# Mutating a nanobody against a bacterial glutaredoxin

The target is a bacterial glutaredoxin family protein.

Target sequence: MKSKVTIYSRHGCHLCDVMKDQVVQIQSDLQFTIEIIYIDKNIELEEKYGEQVPVIMIDGDIHDFFKLNETRFRKALTS

Starting nanobody, numbered sequentially along the chain: QVQLQESGGGLVQPGGSLRLSCAASGRTSNIYGMSWFRQAPGKEREFVATAYWDDGDTFYADSVQGRFTVSRDNAKNTVYLQMNSLKPEDTAVYYCAIDRLRGDYSLRRYWGQGTQVTVSS

Here is the predicted structure of the unmutated complex.
């Protein structure tokens, strides 16, 4: 079964754009789905993640924030 | 379990400085990073700063950039927050958080009890 990678993001967020690009590039080598959730105008998500975006999750578990450690990310996806 | 103890809070006049400390004890293996958050009366808790444990990389909320400095001492499992040029809007309870790396490569966050910072004339 493919893992689901979720990125909580905000429009106009440089670090979010960097992380999204990183994840797309890794997707060329590994199989997983990507979900991007924009927290703009969502009070609950802004409270949870707003000051720490980007936040990346693998199958609902928090994996990283602000930046992505690619080695650890690949290890998490390959079990 | 990991336990976090914040210290260094107090009353200070606008323009003043304070240095907060947060020491981790108990189960302190596999620290990924430590962070500071704050919560003012009637408001939600908000992010202040993060120090990554391996490389020492730091990230700051826009509202404190250039005024606050987060640093870590890996040997003491301690994170610090040097707060300069304090403003009344910095008044809050400051909380320490630790992110520990789990075996499945996810993170688990634990919270301290907080220390009060009051900036007032």
């Amino acid at each position: 079964m493919k893992s689901k990678v979720t990125i909580y993001s905000r429009h106009g967020c440089h670090l979010c754009d960097v992380m999204k690009d990183q994840v797309v590039q890794i997707q060329s080598d590994l199989q997983f789905t990507i979900e991007i959730i924009y927290i703009d105008k969502n009070i609950e998500l802004e409270e949870k993640y707003g000051e720490q975006v980007p936040v990346i999750m693998i199958d609902g578990d928090i994996h990283d924030f602000f930046k992505l450690n690619e080695t650890r990310f690949r290890k998490a996806l390959t079990s | 379990q990991v336990q976090l103890q914040e210290s260094g809070g107090g009353l200070v006049q606008p323009g003043g400085s304070l240095r907060l400390s947060c020491a981790a004890s108990g189960r302190t293996s596999n620290i990924y990073g430590m962070s500071w958050f704050r919560q003012a009366p009637g408001k939600e808790r908000e992010f202040v700063a993060t120090a990554y444990w391996d490389d020492g990389d730091t990230f700051y909320a826009d509202s404190v950039q250039g005024r606050f400095t987060v640093s870590r001492d890996n040997a003491k499992n301690t994170v610090y927050l040097q707060m300069n040029s304090l403003k009344p809007e910095d008044t809050a309870v400051y909380y320490c958080a630790i992110d520990r790396l789990r075996g499945d490569y996810s993170l688990r966050r634990y919270w301290g009890q907080g220390t009060q910072v009051t900036v007032s004339s």

All structures and changes in binding described here are predictions, with no measurement behind them.

## 1. Y to F at position 32

The binder's Y32, in CDR1, hydrogen-bonds to and rests against the target's D64 and R72. With phenylalanine in its place, the modelled interface deteriorates. F32 lies against the target's D64 and F65 but forms no hydrogen bonds. A ring without its hydroxyl is probably a poorer neighbour for charged side chains. The starting design remains the incumbent.

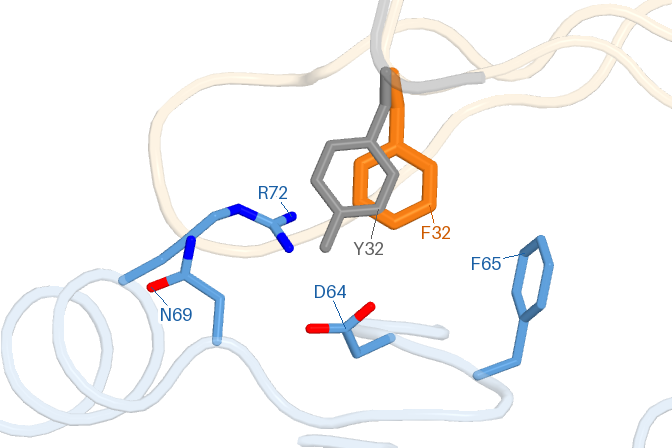
Y to F at position 32 beside the target's D64, F65 and R72, with the old side chain gray, the new one orange and target residues blue. Throughout, dashed lines are the polar contacts of just the one model drawn; some don't hold up in repeat predictions, and the text doesn't count them.

## 2. Y to N at position 52, R to I at position 109

In CDR2, Y52 hydrogen-bonds to the backbone of the target's F65 and leans on its K67. In CDR3, R109 hydrogen-bonds to the target's Q52. Mutating the pair weakens the modelled interface. Neither new residue holds a steady contact, although the binder's D54 gains a hydrogen bond to the target's N69. Either mutation could be responsible.

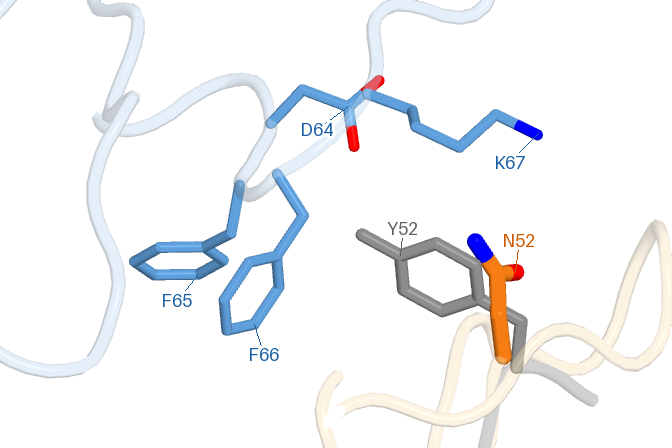
Y to N at position 52, near the target's F65 and K67.

## 3. Y to A at position 52

This mutation removes the same tyrosine ring from the target's F65 and K67, leaving only a methyl group. The modelled interface improves, and the mutant becomes the incumbent. A52 has no steady contact with the target, so contacts do not explain the gain. Tyrosine is evidently dispensable here, which suggests the previous mutant suffered from asparagine itself or from losing R109.

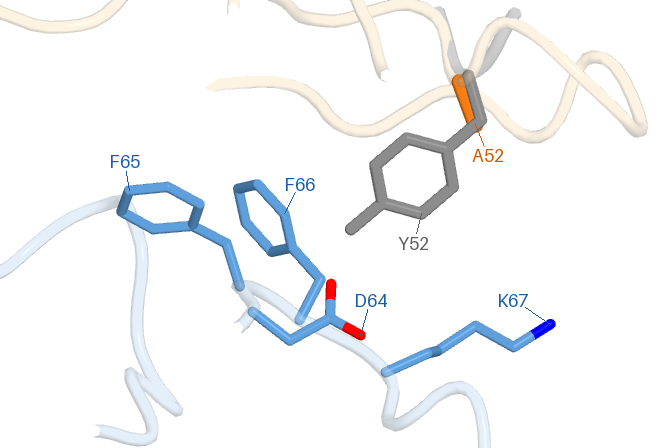
Y to A at position 52, with the target's F65 and K67.

## 4. Y to R at position 105

Y105, in CDR3, sits against the target's I58 and A76, while its backbone hydrogen-bonds to the target's H63. Arginine gives a better modelled interface and is carried forward alongside A52. R105 keeps the links to H63 and A76, and adds a salt bridge with the target's D59 and a hydrogen bond to its S3. The site probably suits a long side chain that can cross nonpolar surface and end in a positive charge.

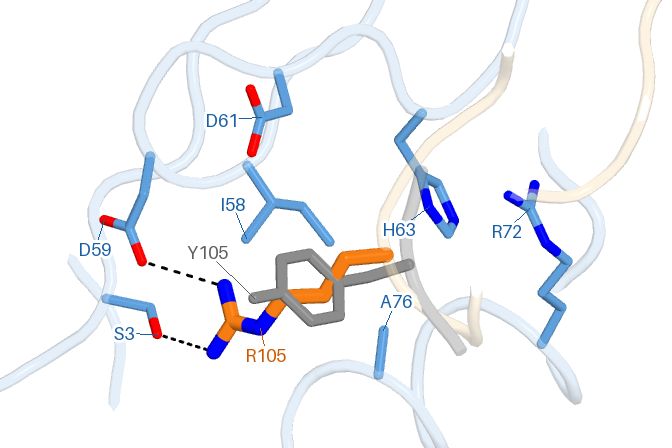
Y to R at position 105, among the target's S3, I58, D59, H63 and A76.

## 5. D to T at position 57, G to A at position 103

D57, in CDR2, lies against the target's K67 and forms a salt bridge with it, while G103, in CDR3, only grazes the target's R72. The modelled interface deteriorates sharply, and the mutant cannot be placed reliably on the target. Threonine removes a negative charge and alanine may restrict the loop's backbone, but their effects cannot be separated.

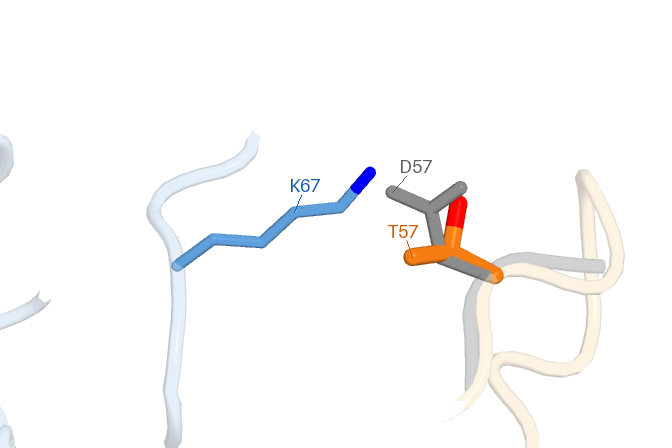
D to T at position 57, next to the target's K67.

## 6. F to I at position 59

The ring of the binder's F59, in CDR2, spans the target's L15, F66 and K67. Isoleucine leaves the modelled interface far worse. It still touches F66 and K67 but misses L15. The binder's F47 also loses the target's Q52, while its W53 picks up the target's N69. A shorter, branched side chain apparently cannot cover this patch.

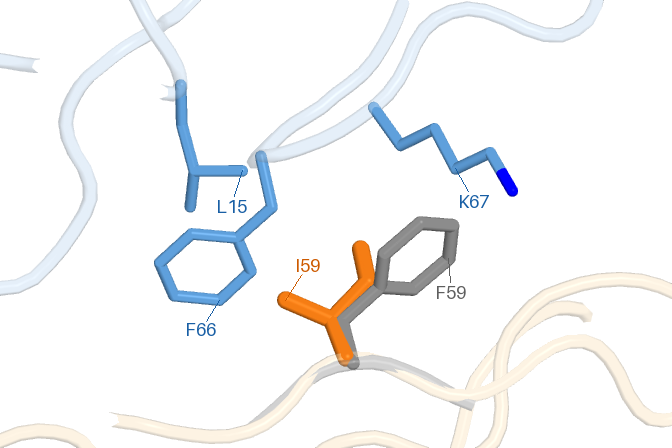
F to I at position 59, facing the target's L15, F66 and K67.

## 7. D to F at position 104, R to K at position 109

In the incumbent, D104 of CDR3 touches the target's K75 and A76 and forms a salt bridge with K75. R109 hydrogen-bonds to the target's Q52 and rests on its F65. Together the mutations bring a steep decline in the modelled interface, with no dependable binding position. Phenylalanine trades charge for bulk, and lysine lacks arginine's flat hydrogen-bonding head; either could matter.

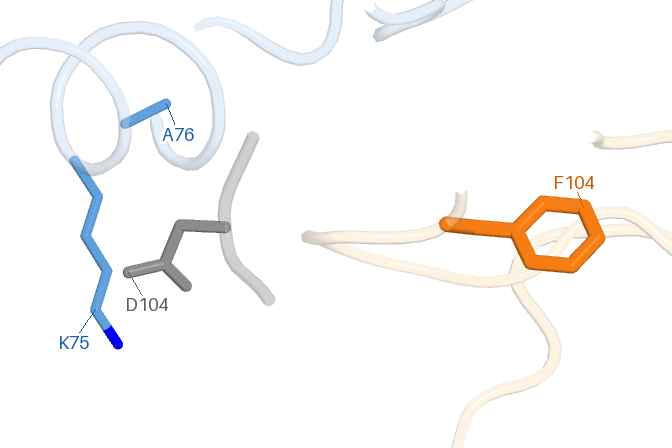
D to F at position 104, beside the target's K75 and A76.

## 8. D to N at position 55

D55, in CDR2, also forms a salt bridge with the target's K67. Asparagine has nearly the same shape but is neutral. The modelled interface deteriorates badly, and the nanobody's placement becomes uncertain. With size almost unchanged, the lost attraction to the lysine is the likeliest cause.

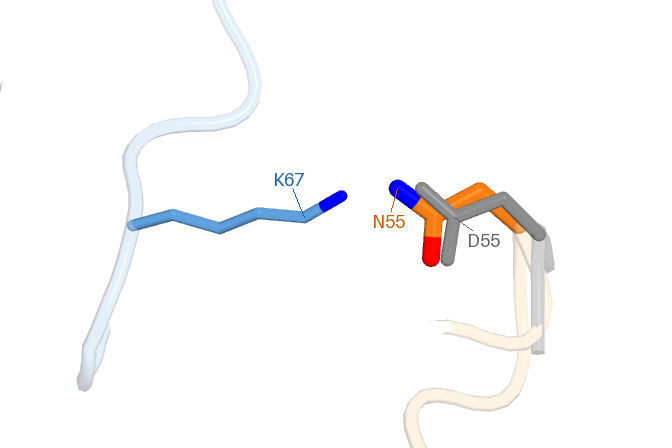
D to N at position 55, near the target's K67.

## 9. F to W at position 59, L to F at position 107

The binder's F59 covers the target's L15, F66 and K67. L107, in CDR3, lies on the target's H63 and F65, and its backbone hydrogen-bonds to that of the target's I62, as neighbouring strands do. Enlarging both residues makes the modelled interface much poorer. No trustworthy arrangement emerges, so crowding at either site is only a guess.

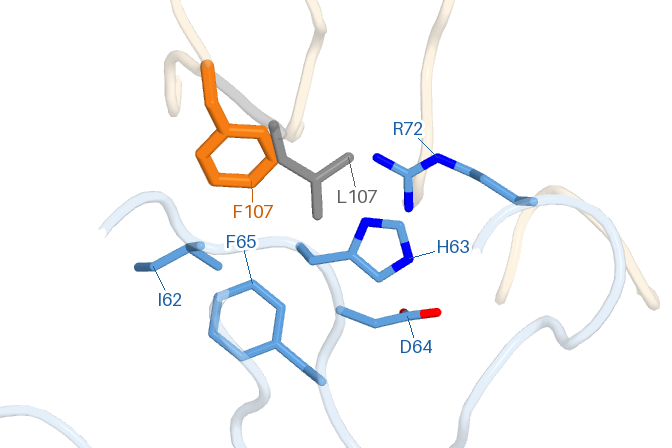
L to F at position 107, with the target's I62, H63 and F65.

## 10. R to L at position 109

Here R109 alone is mutated, at its contact with the target's Q52 and F65. The modelled interface suffers heavily, and no convincing complex forms. Leucine could touch an aromatic ring but cannot hydrogen-bond to glutamine. Since the mutants carrying isoleucine and lysine also fared worse, albeit with other mutations, arginine's particular reach and head group may be important.

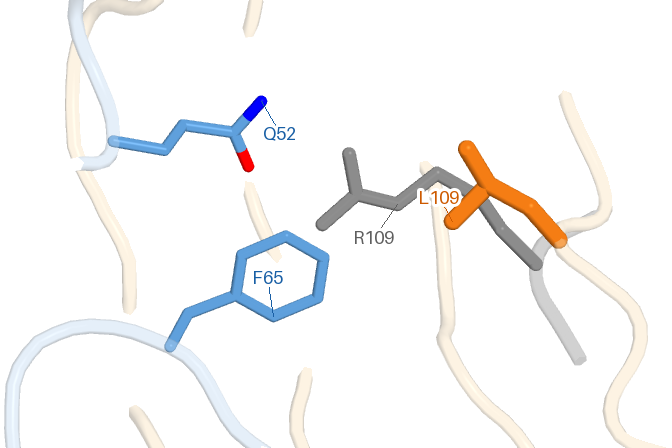
R to L at position 109, beside the target's Q52 and F65.

## 11. F to N at position 59

A small polar amide replaces the ring that rests on the target's L15, F66 and K67. The result is a severe deterioration of the modelled interface, with no reliable docking position. Asparagine is probably too short and too polar for this largely hydrophobic surface.

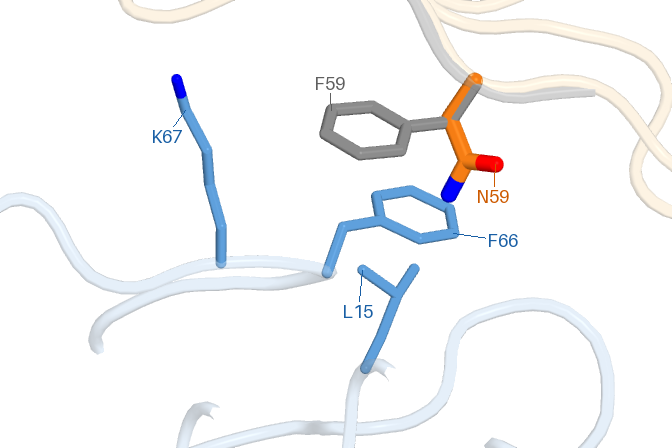
F to N at position 59, with the target's L15, F66 and K67.

## 12. L to Q at position 107

L107 pairs with the backbone of the target's I62 and nestles against its H63 and F65. With glutamine, the modelled interface is far weaker and the binder's position is left in doubt. Glutamine has the same backbone groups, so the likely problem is a polar tip where leucine supplied a snug nonpolar fit.

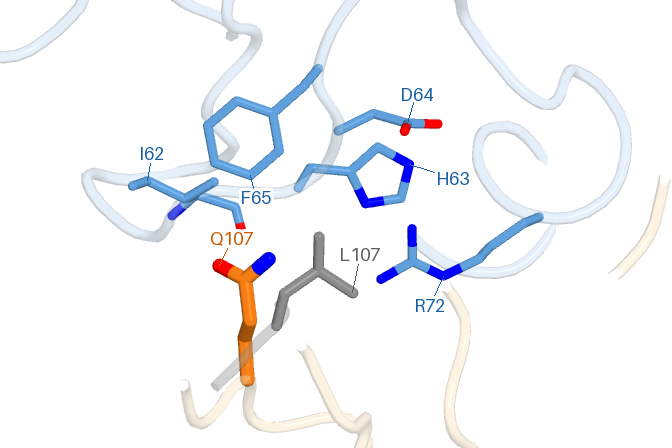
L to Q at position 107, near the target's I62, H63 and F65.

## 13. G to F at position 33, R to L at position 100

Neither G33 in CDR1 nor R100 in CDR3 makes steady contact with the target. The modelled interface improves, and both mutations join A52 and R105 in the incumbent. F33 now lies against the target's F65 and F66, while L100 stays out of contact. The binder's D104 gains backbone hydrogen bonds to the target's H63 and R72, and its S106 leaves the target's D61. The new aromatic packing is a plausible explanation, but L100 could contribute by reshaping CDR3.

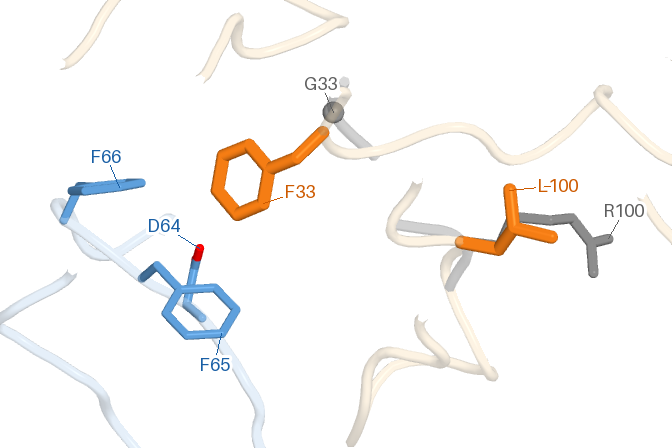
G to F at position 33 and R to L at position 100, with the target's D64, F65 and F66.

## 14. Y to V at position 32

Y32 now touches and hydrogen-bonds to the target's D64. With valine, the modelled interface is essentially unchanged, and the incumbent stays. V32 touches the target's R72, and the binder's D54 gains a salt bridge with R72 and a hydrogen bond to the target's N69. Among the losses is the contact between the binder's F33 and the target's F66. These shifts may cancel. The hydroxyl is therefore not essential in this setting, despite the earlier cost of phenylalanine.

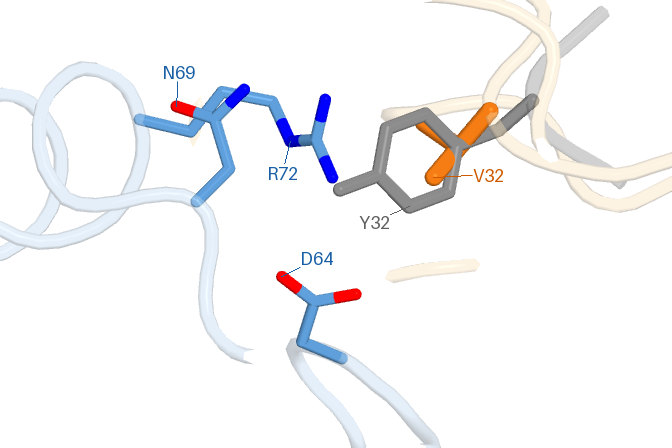
Y to V at position 32, near the target's D64, N69 and R72.

## 15. R to I at position 105, L to Y at position 107

R105 bridges to the target's D59 and contacts its S3, I58, H63 and A76, while L107 meets the target's I62, H63 and F65. The modelled interface deteriorates greatly, and the nanobody shifts position. I105 merely brushes I62. Y107 touches I62 and F65 and hydrogen-bonds to the backbone of H63, but the backbone pairing with I62 is gone. The binder's framework residue F47 also leaves the target's E51 and Q52. Either mutation might have unseated the loop.

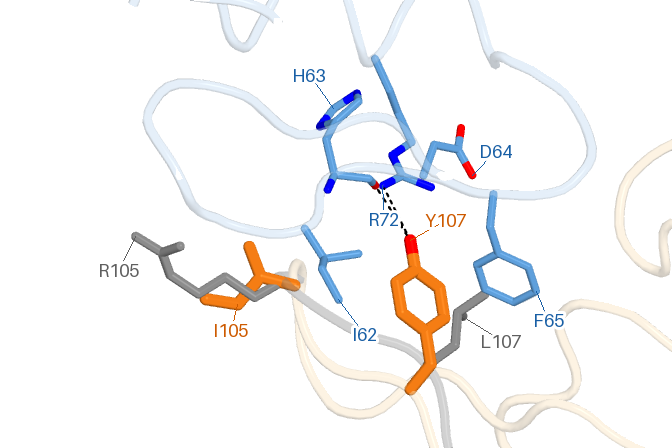
L to Y at position 107 and R to I at position 105, with the target's I62, H63 and F65.

## 16. F to L at position 59

Leucine offers another nonpolar side chain to the target's L15, F66 and K67, which the binder's F59 covers. Damage to the modelled interface is large. L59 keeps L15 and F66 but loses K67, and the binder's F33 and F47 lose the target's F66 and Q52, respectively. Isoleucine missed one side of the patch and leucine misses the other, suggesting that the ring's breadth matters.

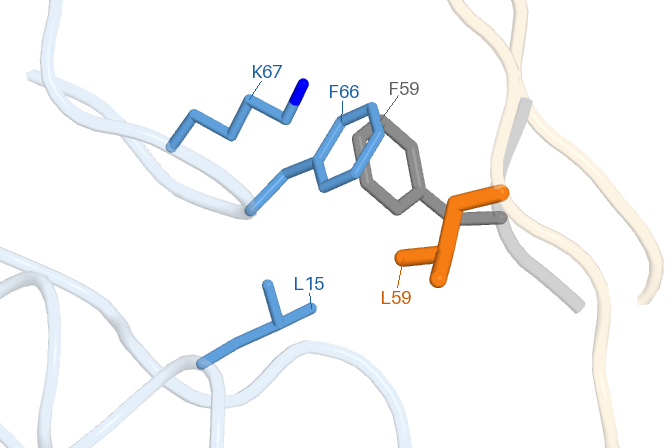
F to L at position 59, against the target's L15, F66 and K67.

## 17. L to Y at position 107

This time R105 stays, and only the leucine beside the target's I62, H63 and F65 changes. The modelled interface is much worse. Y107 hydrogen-bonds to the target's D64, R72 and H63 backbone, yet loses the backbone pairing with I62. The binder's F47 again leaves the target's E51 and Q52. The larger side chain probably disturbs how the nanobody sits, at a cost the new hydrogen bonds cannot repay.

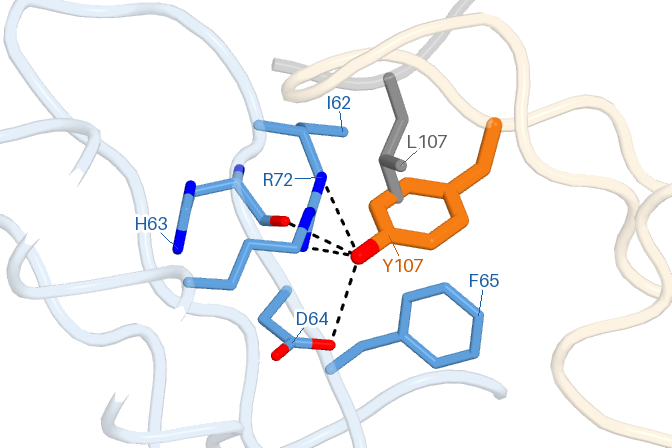
L to Y at position 107, among the target's I62, H63, D64, F65 and R72.

## 18. F to Y at position 59, L to F at position 107

The binder's F59, on the target's L15, F66 and K67, gains a hydroxyl, and L107, by the target's I62, H63 and F65, becomes aromatic. A major deterioration of the modelled interface follows. Y59 loses K67, and F107 touches the same neighbours as leucine but without the backbone pairing. Both losses echo earlier mutants, though neither can be singled out.

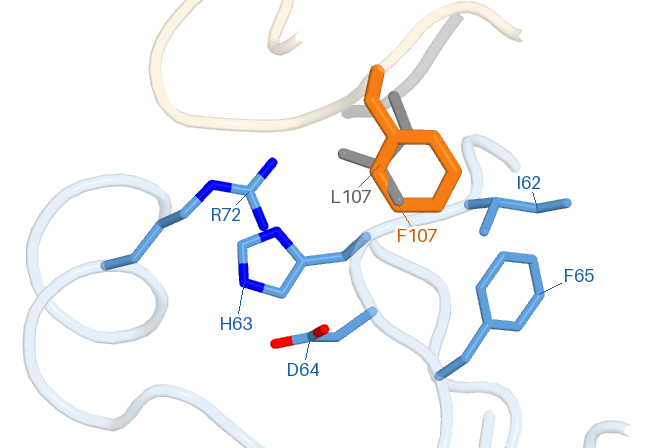
L to F at position 107, alongside the target's I62, H63 and F65.

## What the predictions favor

The best design is mutant 13, whose modelled interface is far better than the starting one. It carries G to F at position 33, Y to A at position 52, R to L at position 100 and Y to R at position 105.

Final sequence: QVQLQESGGGLVQPGGSLRLSCAASGRTSNIYFMSWFRQAPGKEREFVATAAWDDGDTFYADSVQGRFTVSRDNAKNTVYLQMNSLKPEDTAVYYCAIDLLRGDRSLRRYWGQGTQVTVSS

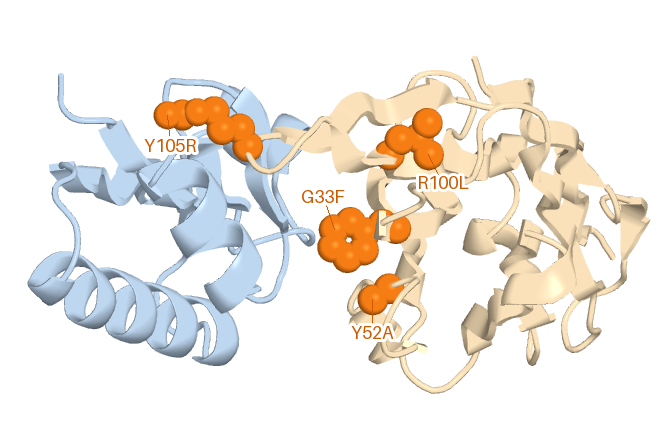
The final complex, with the target pale blue, the binder pale orange and the side chains that differ from the start as orange spheres.

The predictions favor close-fitting nonpolar side chains around the target's F65 and F66: phenylalanine at binder position 59, reaching L15 and K67 as well, and leucine at 107, with its backbone paired to the target's I62. Phenylalanine at 33 adds to this cluster, though it was only tested together with L100. The binder's framework residues F37 and F47 rest on the target's Q52.

Around that core, they favor arginine at 105, facing the target's D59, and aspartate near the target's K67. The binder's D55 and R109 are worth keeping because mutating either alone was very costly, although neither shows a steady contact in the final model. The case for its D57 and D104 rests on paired mutations. Alanine suits position 52, and position 32 accepts tyrosine or valine.

The changes to avoid are smaller or polar side chains at 59, larger or polar ones at 107, and loss of the charges at 55 and 109.